# A nanobody on the helix and strand of a thiamine-binding protein

The surface covered by this binder is an exposed helix, a neighbouring strand and the end of a second helix, with acidic side chains scattered among polar and hydrophobic ones. It belongs to a bacterial thiamine-binding protein domain-containing protein, and the binder is a 120-residue nanobody.

Target sequence: MKVMIQVSVYPLGTEKIGERVMEAIQAISDMGLETFTNPMSTTISCELEDGLEALGKMYRAIGQDGKAIMNVTVSNACG

Starting nanobody: QVQLQESGGGLVQPGGSLRLSCAASGSISGIDSEGWYRQDPGKGRELVALIFSSGGTSYAGSVKGRFTISRDNAKNTVYLEMSSLKPEDTAVYYCNAYRIGSDGRDLFFWGQGTQVTVSS

This is the structural model for those sequences.
């Protein structure tokens, strides 16, 4: 099942938010997924199962050194 | 558009040290981060270390305190200094560069890899 995933990460207790966002994106760089990043979020075009794996990798990357929030929207309606 | 060339791999005894180099060329303006990954046979690539355009760094837990990533901007070269090497550090090490393209697409560039073998 093909989906679009919009993910926003909010590392807590740090001012280096941009570095934490890049760390999350880098955590999935070897998966061959099509991703788009803007200041508010990252959008992933993928099969559902690959997207769920990617979310796990991203969260583990930003959560290993502190607390973090991840907001996720999953849709099969946008393409 | 961005070409990456690793060097410095080799055979080393447990407890030894190596320095890997990754020289970047081509359209290197605007790179947002660079990093090192490693791959065991039959597995995916594991992120080892990142260096951001800000100068900040990040490390995998398994290499913290043993590995140091750095960048020489005059040479457009990223280094991975590895110390206290263990047999489990044996892998092919890949250099990576990341840039956000003008259309927002995340762009990743990879080197060809350099073998590191830790064995007595």
């Amino acid at each position: 099942m093909k989906v679009m995933i919009q993910v926003s990460v909010y590392p807590l207790g740090t001012e280096k938010i941009g570095e934490r966002v890049m760390e999350a994106i880098q955590a999935i760089s070897d998966m061959g997924l099509e991703t788009f990043t803007n200041p508010m979020s990252t959008t992933i075009s993928c099969e559902l199962e690959d997207g769920l794996e990617a979310l796990g990798k991203m969260y583990r990357a930003i959560g290993q050194d502190g607390k973090a929030i991840m907001n996720v929207t999953v849709s099969n309606a946008c393409g | 558009q961005v070409q990456l060339q690793e060097s410095g791999g080799g055979l080393v005894q447990p407890g030894g040290s190596l320095r890997l180099s990754c020289a970047a060329s081509g359209s290197i303006s605007g790179i947002d981060s660079e990093g090192w990954y490693r791959q065991d046979p039959g597995k995916g690539r594991e992120l080892v270390a990142l260096i951001f355009s800000s100068g900040g760094t990040s490390y995998a837990g398994s290499v913290k305190g043993r590995f140091t990533i750095s960048r020489d901007n005059a040479k457009n070269t990223v280094y991975l200094e590895m110390s206290s090497l263990k047999p489990e550090d044996t892998a092919v090490y890949y250099c990576n560069a990341y840039r956000i393209g003008s259309d927002g697409r995340d762009l990743f560039f990879w080197g060809q890899g350099t073998q590191v073998t830790v064995s007595s």

All structures and binding outcomes here come from computational prediction, not from measurement. Residues are numbered sequentially along each chain, without an antibody numbering scheme. Those marked "target" belong to the target, and all others to the nanobody. Each trial makes replacements in the running best, initially the starting design, and is compared with it.

## The strand and the exposed helix

Trial 1 combines D103H and D106N in CDR3. Asp103 grazes target Phe36, while Asp106 pairs its backbone with target Thr35 and hydrogen-bonds to target Thr35 and Thr37. Predicted binding is essentially unchanged, so the starting design stays. His103 remains peripheral, and Asn106 keeps the hydrogen bonds and adds packing on target Ile25, although Ile100 leaves target Thr37. The threonines appear to accept an amide as readily as a similarly sized carboxylate.

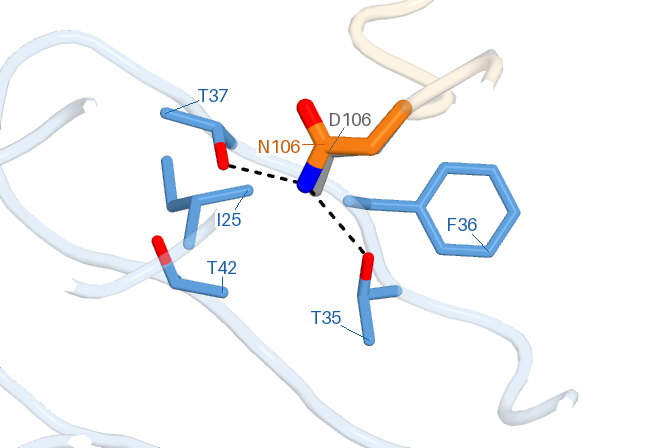
D106N beside target Ile25, Thr35, Phe36 and Thr37, with the old side chain gray, the new one orange and target residues blue. Throughout, dashed lines are the polar contacts of just the one model drawn; the text counts only contacts that most of the models share.

Trial 2 makes F52S and G104A. Phe52, in CDR2, lies against target Glu19 and Met22, and Gly104, in CDR3, forms a backbone hydrogen bond with target Thr37. The result is a large predicted loss, with no reliable placement of the nanobody. Serine may leave the methionine uncovered, or alanine may restrict a turn that needs glycine's flexibility.

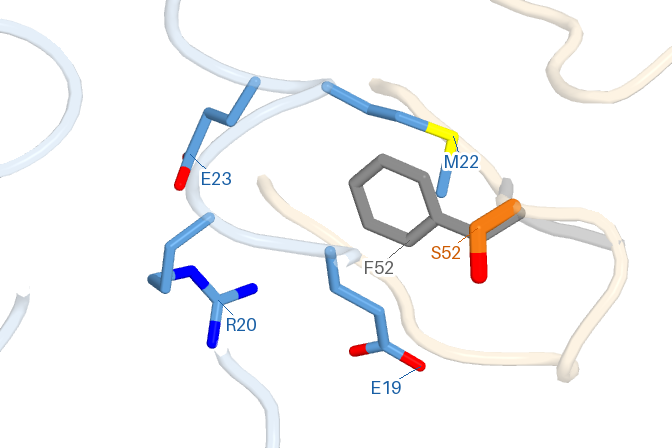
F52S overlaid on the earlier design's pose, near target Glu19, Met22 and Glu23.

In trial 3, D32S changes a CDR1 residue that only brushes target Met22, and Y98N changes a CDR3 ring resting on target Met22 and Ile25. A large predicted loss follows, and the binding geometry becomes uncertain. Removing the ring is the likelier cause, since a small amide covers hydrophobic side chains poorly.

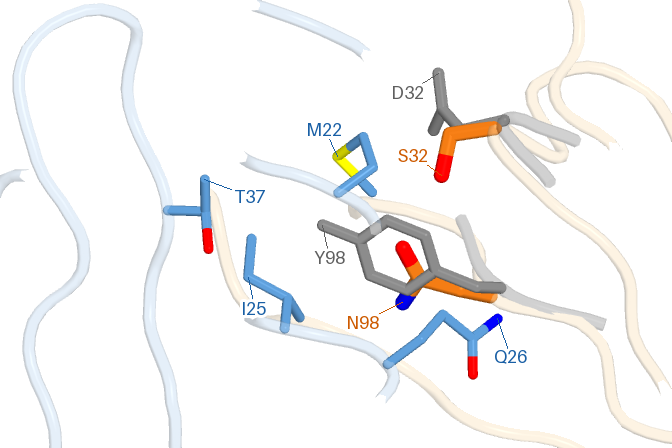
Y98N and D32S, with target Met22, Ile25, Gln26 and Thr37.

Trial 4 introduces D103F, at the fringe near target Phe36, and D106H, at the residue bonded to target Thr35 and Thr37. This pair brings a large predicted loss and no dependable model of the complex. Histidine's ring may fit badly where aspartate and asparagine both sit, though Phe103 could contribute.

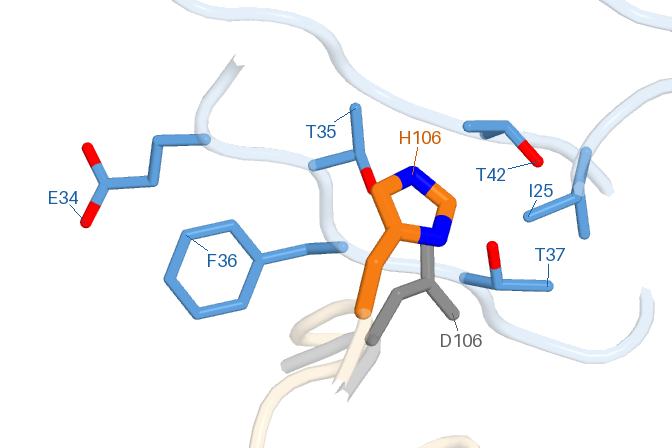
D106H superposed on the earlier design's pose, beside target Thr35, Phe36 and Thr37.

## The flanks of the helix

Trial 5 pairs S58R with F108V. Ser58, in CDR2, hydrogen-bonds to target Glu23, and Phe108, in CDR3, packs against target Ile25 and Ser29. The outcome is a predicted gain, and this design becomes the running best. Arg58 forms salt bridges with target Glu23 and Asp65 and lies against target Arg20, despite their shared charge. Val108 retains only target Ser29, which Asn96 now also hydrogen-bonds. Arginine's reach to acids on separate parts of the target plausibly explains the gain, though the valine may help.

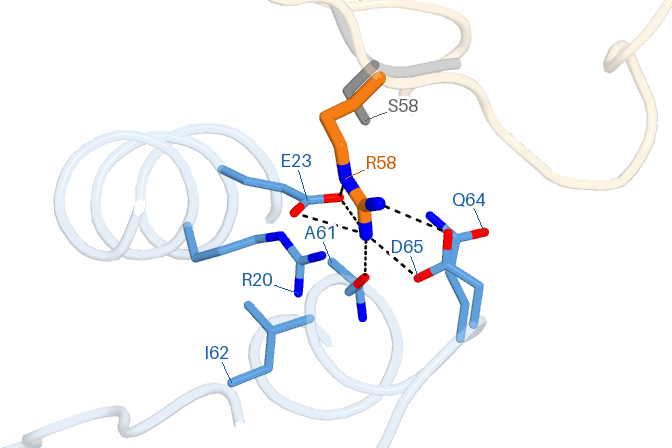
S58R among target Arg20, Glu23, Gln64 and Asp65.

Trial 6 tests Y59I and N96P. Tyr59 makes glancing contact with target Gln64, while Asn96 hydrogen-bonds to target Gln26 and Ser29. The predicted loss is large, and no pose can be trusted. Proline lacks a backbone amide hydrogen and may distort the strand entering CDR3, while removing Tyr59 could disturb the nanobody's own packing.

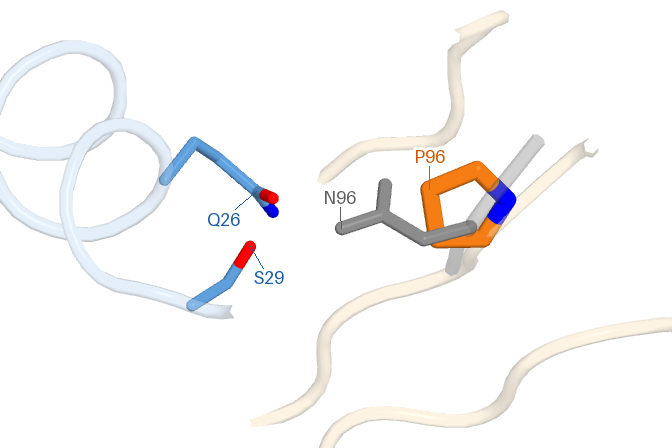
N96P facing target Gln26 and Ser29.

Trial 7 applies R58H to the arginine bridging target Glu23 and Asp65, and V108L to the valine on target Ser29. Together they give a predicted loss. His58 hydrogen-bonds to target Glu23 but forms no salt bridge, and Leu108 touches the same serine as before. The backbone bond from Gly104 and the packing of Trp110 on target Asp30 also disappear. A shorter, mostly neutral histidine is probably a poor substitute between the acids.

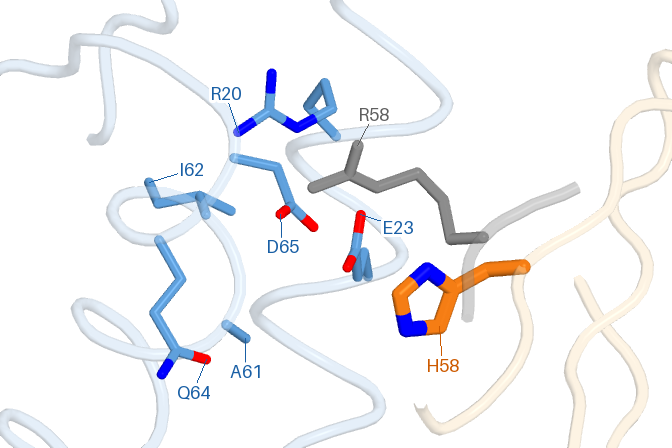
R58H with target Arg20, Glu23 and Asp65.

In trial 8, R58Q removes the charge facing target Glu23 and Asp65, and D106Y alters the residue bonded to target Thr35 and Thr37. The nanobody can no longer be placed with confidence, a large predicted loss. Glutamine cannot form salt bridges, and tyrosine may crowd the strand much as histidine may have done.

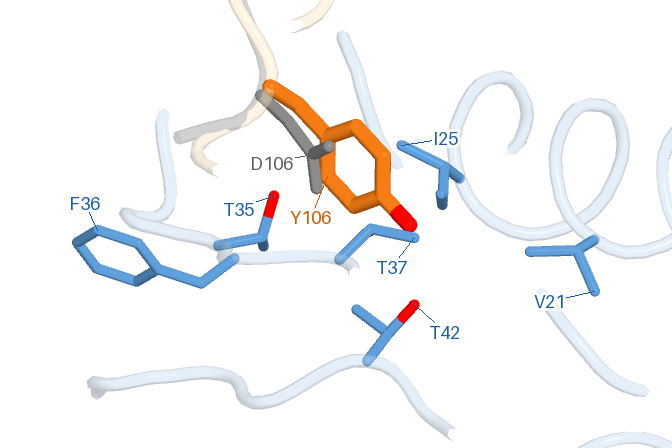
D106Y laid over the earlier design's pose, near target Ile25, Thr35, Phe36 and Thr37.

Trial 9 makes S33H and Y59W. Ser33, in CDR1, hydrogen-bonds to target Gln26, and Tyr59 skims target Gln64. A large predicted loss results, without a well-defined complex. Both side chains grow, so crowding is a reasonable guess, particularly against the middle of the helix.

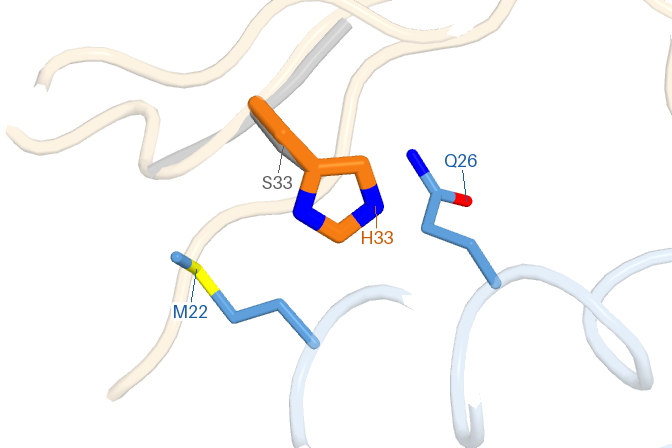
S33H placed on the earlier design's pose, with target Met22 and Gln26.

## The rim and the hydrophobic patch

Trial 10 combines G56V, in light contact with target Glu19, and I100H, which packs on target Thr37. The variant shows a predicted loss. Val56 now packs on the glutamate and His100 stays on the threonine, so the contacts offer no clear explanation.

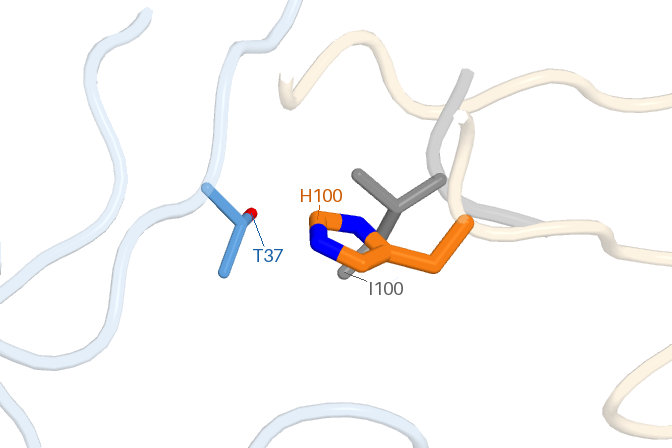
I100H next to target Thr37.

Trial 11 joins R58L, at the link to target Glu23 and Asp65, with Y98A, at the ring covering target Met22, Ile25 and Gln26. The predicted loss is large, and the nanobody's position is unresolved. Leucine offers the acids no partner and alanine leaves the patch bare, so either could be responsible.

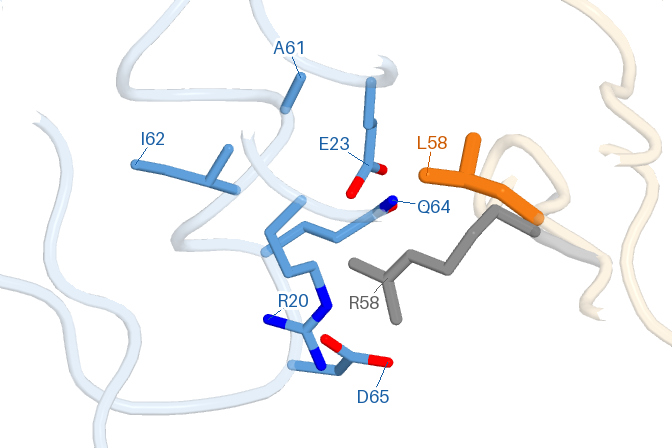
R58L overlaid on the earlier design's pose, among target Arg20, Glu23 and Asp65.

Trial 12 makes G30S and D103H. Gly30, in CDR1, has no persistent contact with the target, and Asp103 just reaches target Phe36. A predicted gain makes this the running best. Neither new residue touches the target consistently; Arg105 gains packing on target Glu34, while Gly104 loses its backbone bond. These contacts do not account for the gain. Altered loop preferences or less negative charge might, although D103H brought no predicted benefit alongside D106N in trial 1.

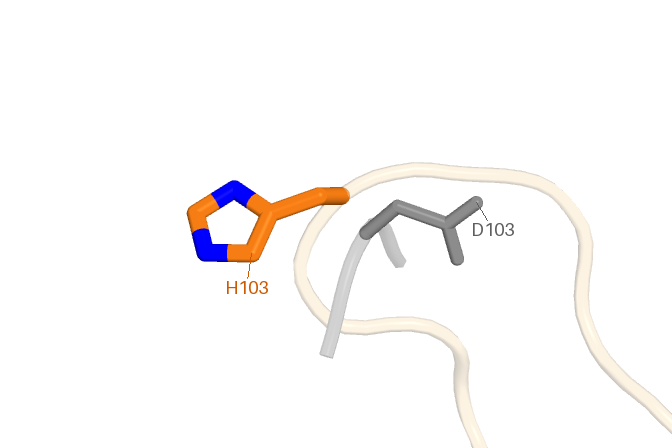
D103H, with no target residue near enough to be drawn.

Trial 13 pairs R58S with D106N, changing the partner of target Glu23 and Asp65 and the residue lying along target Thr35, Phe36 and Thr37. This time there is a predicted loss. Ser58 keeps only a hydrogen bond to target Glu23, whereas Asn106 preserves most of the strand contacts and Ile100 gains packing on target Met22 and Ile25. Since asparagine was tolerated in trial 1, the missing salt bridges are the likelier cause.

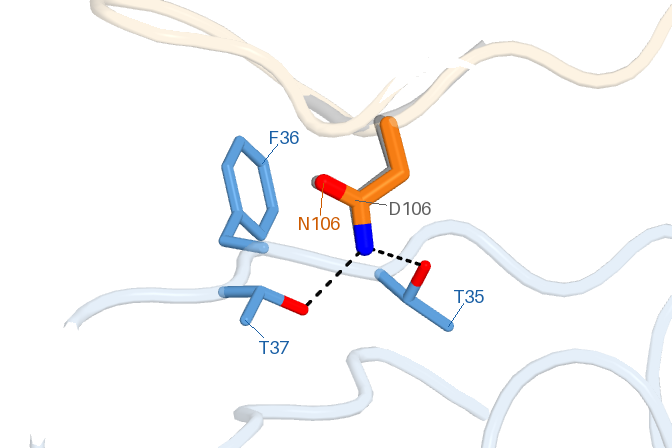
D106N along target Thr35, Phe36 and Thr37.

Trial 14 tests R58H with Y98L. Arg58 spans target Glu23 and Asp65; Tyr98 now covers target Met22, Ile25, Gln26 and Ser29 and hydrogen-bonds to target Thr35. The combination yields a predicted loss. His58 merely packs on target Glu23, Leu98 retains only target Ile25 and Gln26, and Ser33 loses its packing on the helix. Leucine's partial cover may explain why the pose survives here but not in the variants carrying asparagine or alanine at this position.

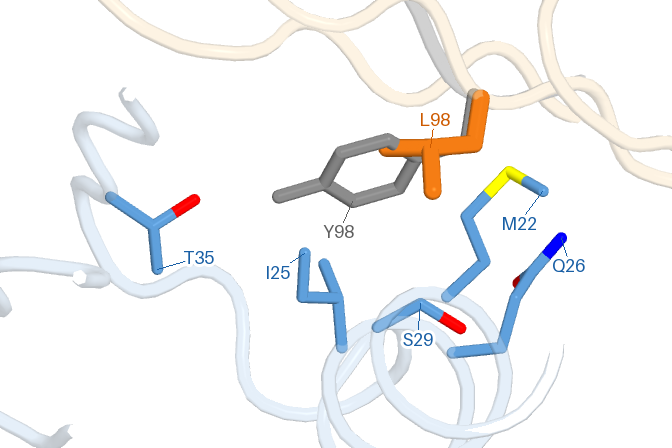
Y98L with target Met22, Ile25, Gln26, Ser29 and Thr35.

## The helix centre and the strand edge

Trial 15 introduces L50T and G104H. Leu50, in CDR2, rests on target Glu23 and Gln26, and Gly104 sits lightly against target Phe36. A large predicted loss ensues. Thr50 reaches only target Gln26, and His104 gains no contact. Ser33 loses its packing and Tyr37 a hydrogen bond to that glutamine, while new packing appears nearby. The shorter threonine may let the helix sit differently, or the loop may need its glycine.

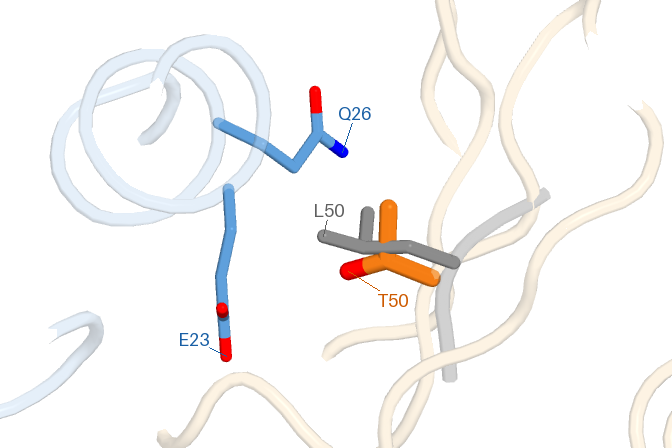
L50T beside target Glu23 and Gln26.

Trial 16 combines D32K, N96S, S102D and D106N. Asp32 brushes target Met22, Asn96 hydrogen-bonds to target Gln26 and Ser29, Ser102 has no lasting contact, and Asp106 lies along the target strand. The set produces a predicted gain and becomes the running best.

Lys32 stays marginal, and neither Ser96 nor Asp102 holds a steady contact. Asn106 remains bonded to target Thr35 and Thr37 and packs on target Ile25. Backbone hydrogen bonds form from Arg45 to target Asp30 and from Tyr59 and Gly61 to target Gln64, although Ser33 and Tyr37 give up some helix contacts. Better overall seating or a more positive net charge may be responsible, but no single replacement can be credited. The hydrogen bonds of Asn96 appear dispensable, which suggests that any harm from proline in trial 6 came through the backbone.

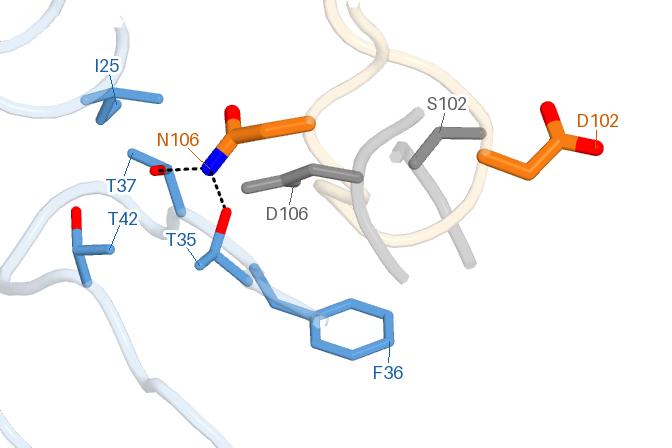
D106N and S102D, with target Ile25, Thr35, Phe36 and Thr37.

Trial 17 makes L50S and F52R, replacing the leucine on target Glu23 and Gln26 and the ring on target Glu19 and Met22. The design suffers a large predicted loss. Arg52 keeps its packing partners and adds a salt bridge to target Glu19, but Ser50 loses touch with the target. The hydrogen bonds from Ser33 and Ser54 to the helix also vanish. An extra ion pair apparently cannot make up for a poorer fit.

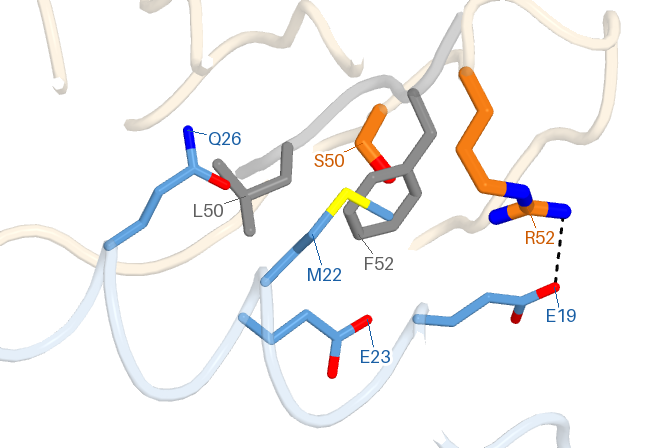
F52R and L50S against target Glu19, Met22, Glu23 and Gln26.

Trial 18 pairs L50Y, again over target Glu23 and Gln26, with G104S, where the backbone is once more bonded to target Thr37. Here too the predicted loss is large. Ser104 preserves that bond, but Tyr50 packs only on target Gln26, and Tyr59 and Gly61 lose their bonds to target Gln64. Leucine's particular shape may matter, since smaller and larger substitutes all lose contact with target Glu23, though a cost from replacing glycine remains possible.

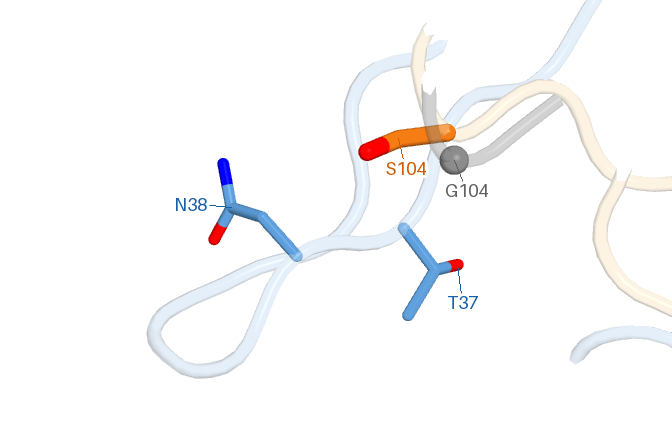
G104S near target Thr37 and Asn38.

## The assembled interface

The best design overall comes from trial 16 and carries G30S, D32K, S58R, N96S, S102D, D103H, D106N and F108V. It shows a large predicted gain over the start, with a confidently modelled interface.

Final nanobody: QVQLQESGGGLVQPGGSLRLSCAASGSISSIKSEGWYRQDPGKGRELVALIFSSGGTRYAGSVKGRFTISRDNAKNTVYLEMSSLKPEDTAVYYCSAYRIGDHGRNLVFWGQGTQVTVSS

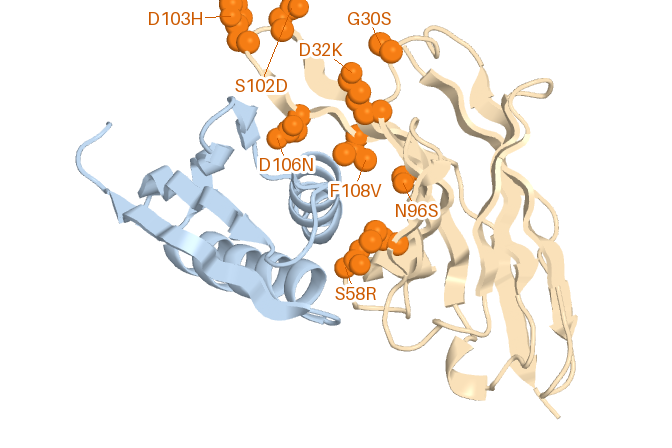
The final complex, with the target pale blue, the nanobody pale orange and side chains that differ from the start as orange spheres.

Along the exposed helix, the predictions favor close hydrophobic cover: Leu50 on target Glu23 and Gln26, Phe52 on target Glu19 and Met22, and Tyr98 on target Met22, Ile25 and Gln26. Small polar Ser33 and Ser54 supply hydrogen bonds beside them, while Tyr37, Arg45, Val108 and Trp110 hold the stretch from target Gln26 to Asp30.

They also favor long, positive side chains at the acidic flanks. Arg58 reaches target Glu23 and Asp65, supported by Lys64 at the aspartate, and Arg105 meets target Glu34. At the strand, the preference is for a compact hydrogen-bonding residue, asparagine or aspartate, at position 106, with glycine at 104.

The changes to avoid are those that accompany predicted losses: removing the charge at 58, replacing Leu50, Phe52 or Tyr98, putting rings at 33 or 106, adding a side chain at 104, and placing proline at 96. Because replacements always come in combination, each of these preferences is an inference, and whether any of the designs binds remains to be tested.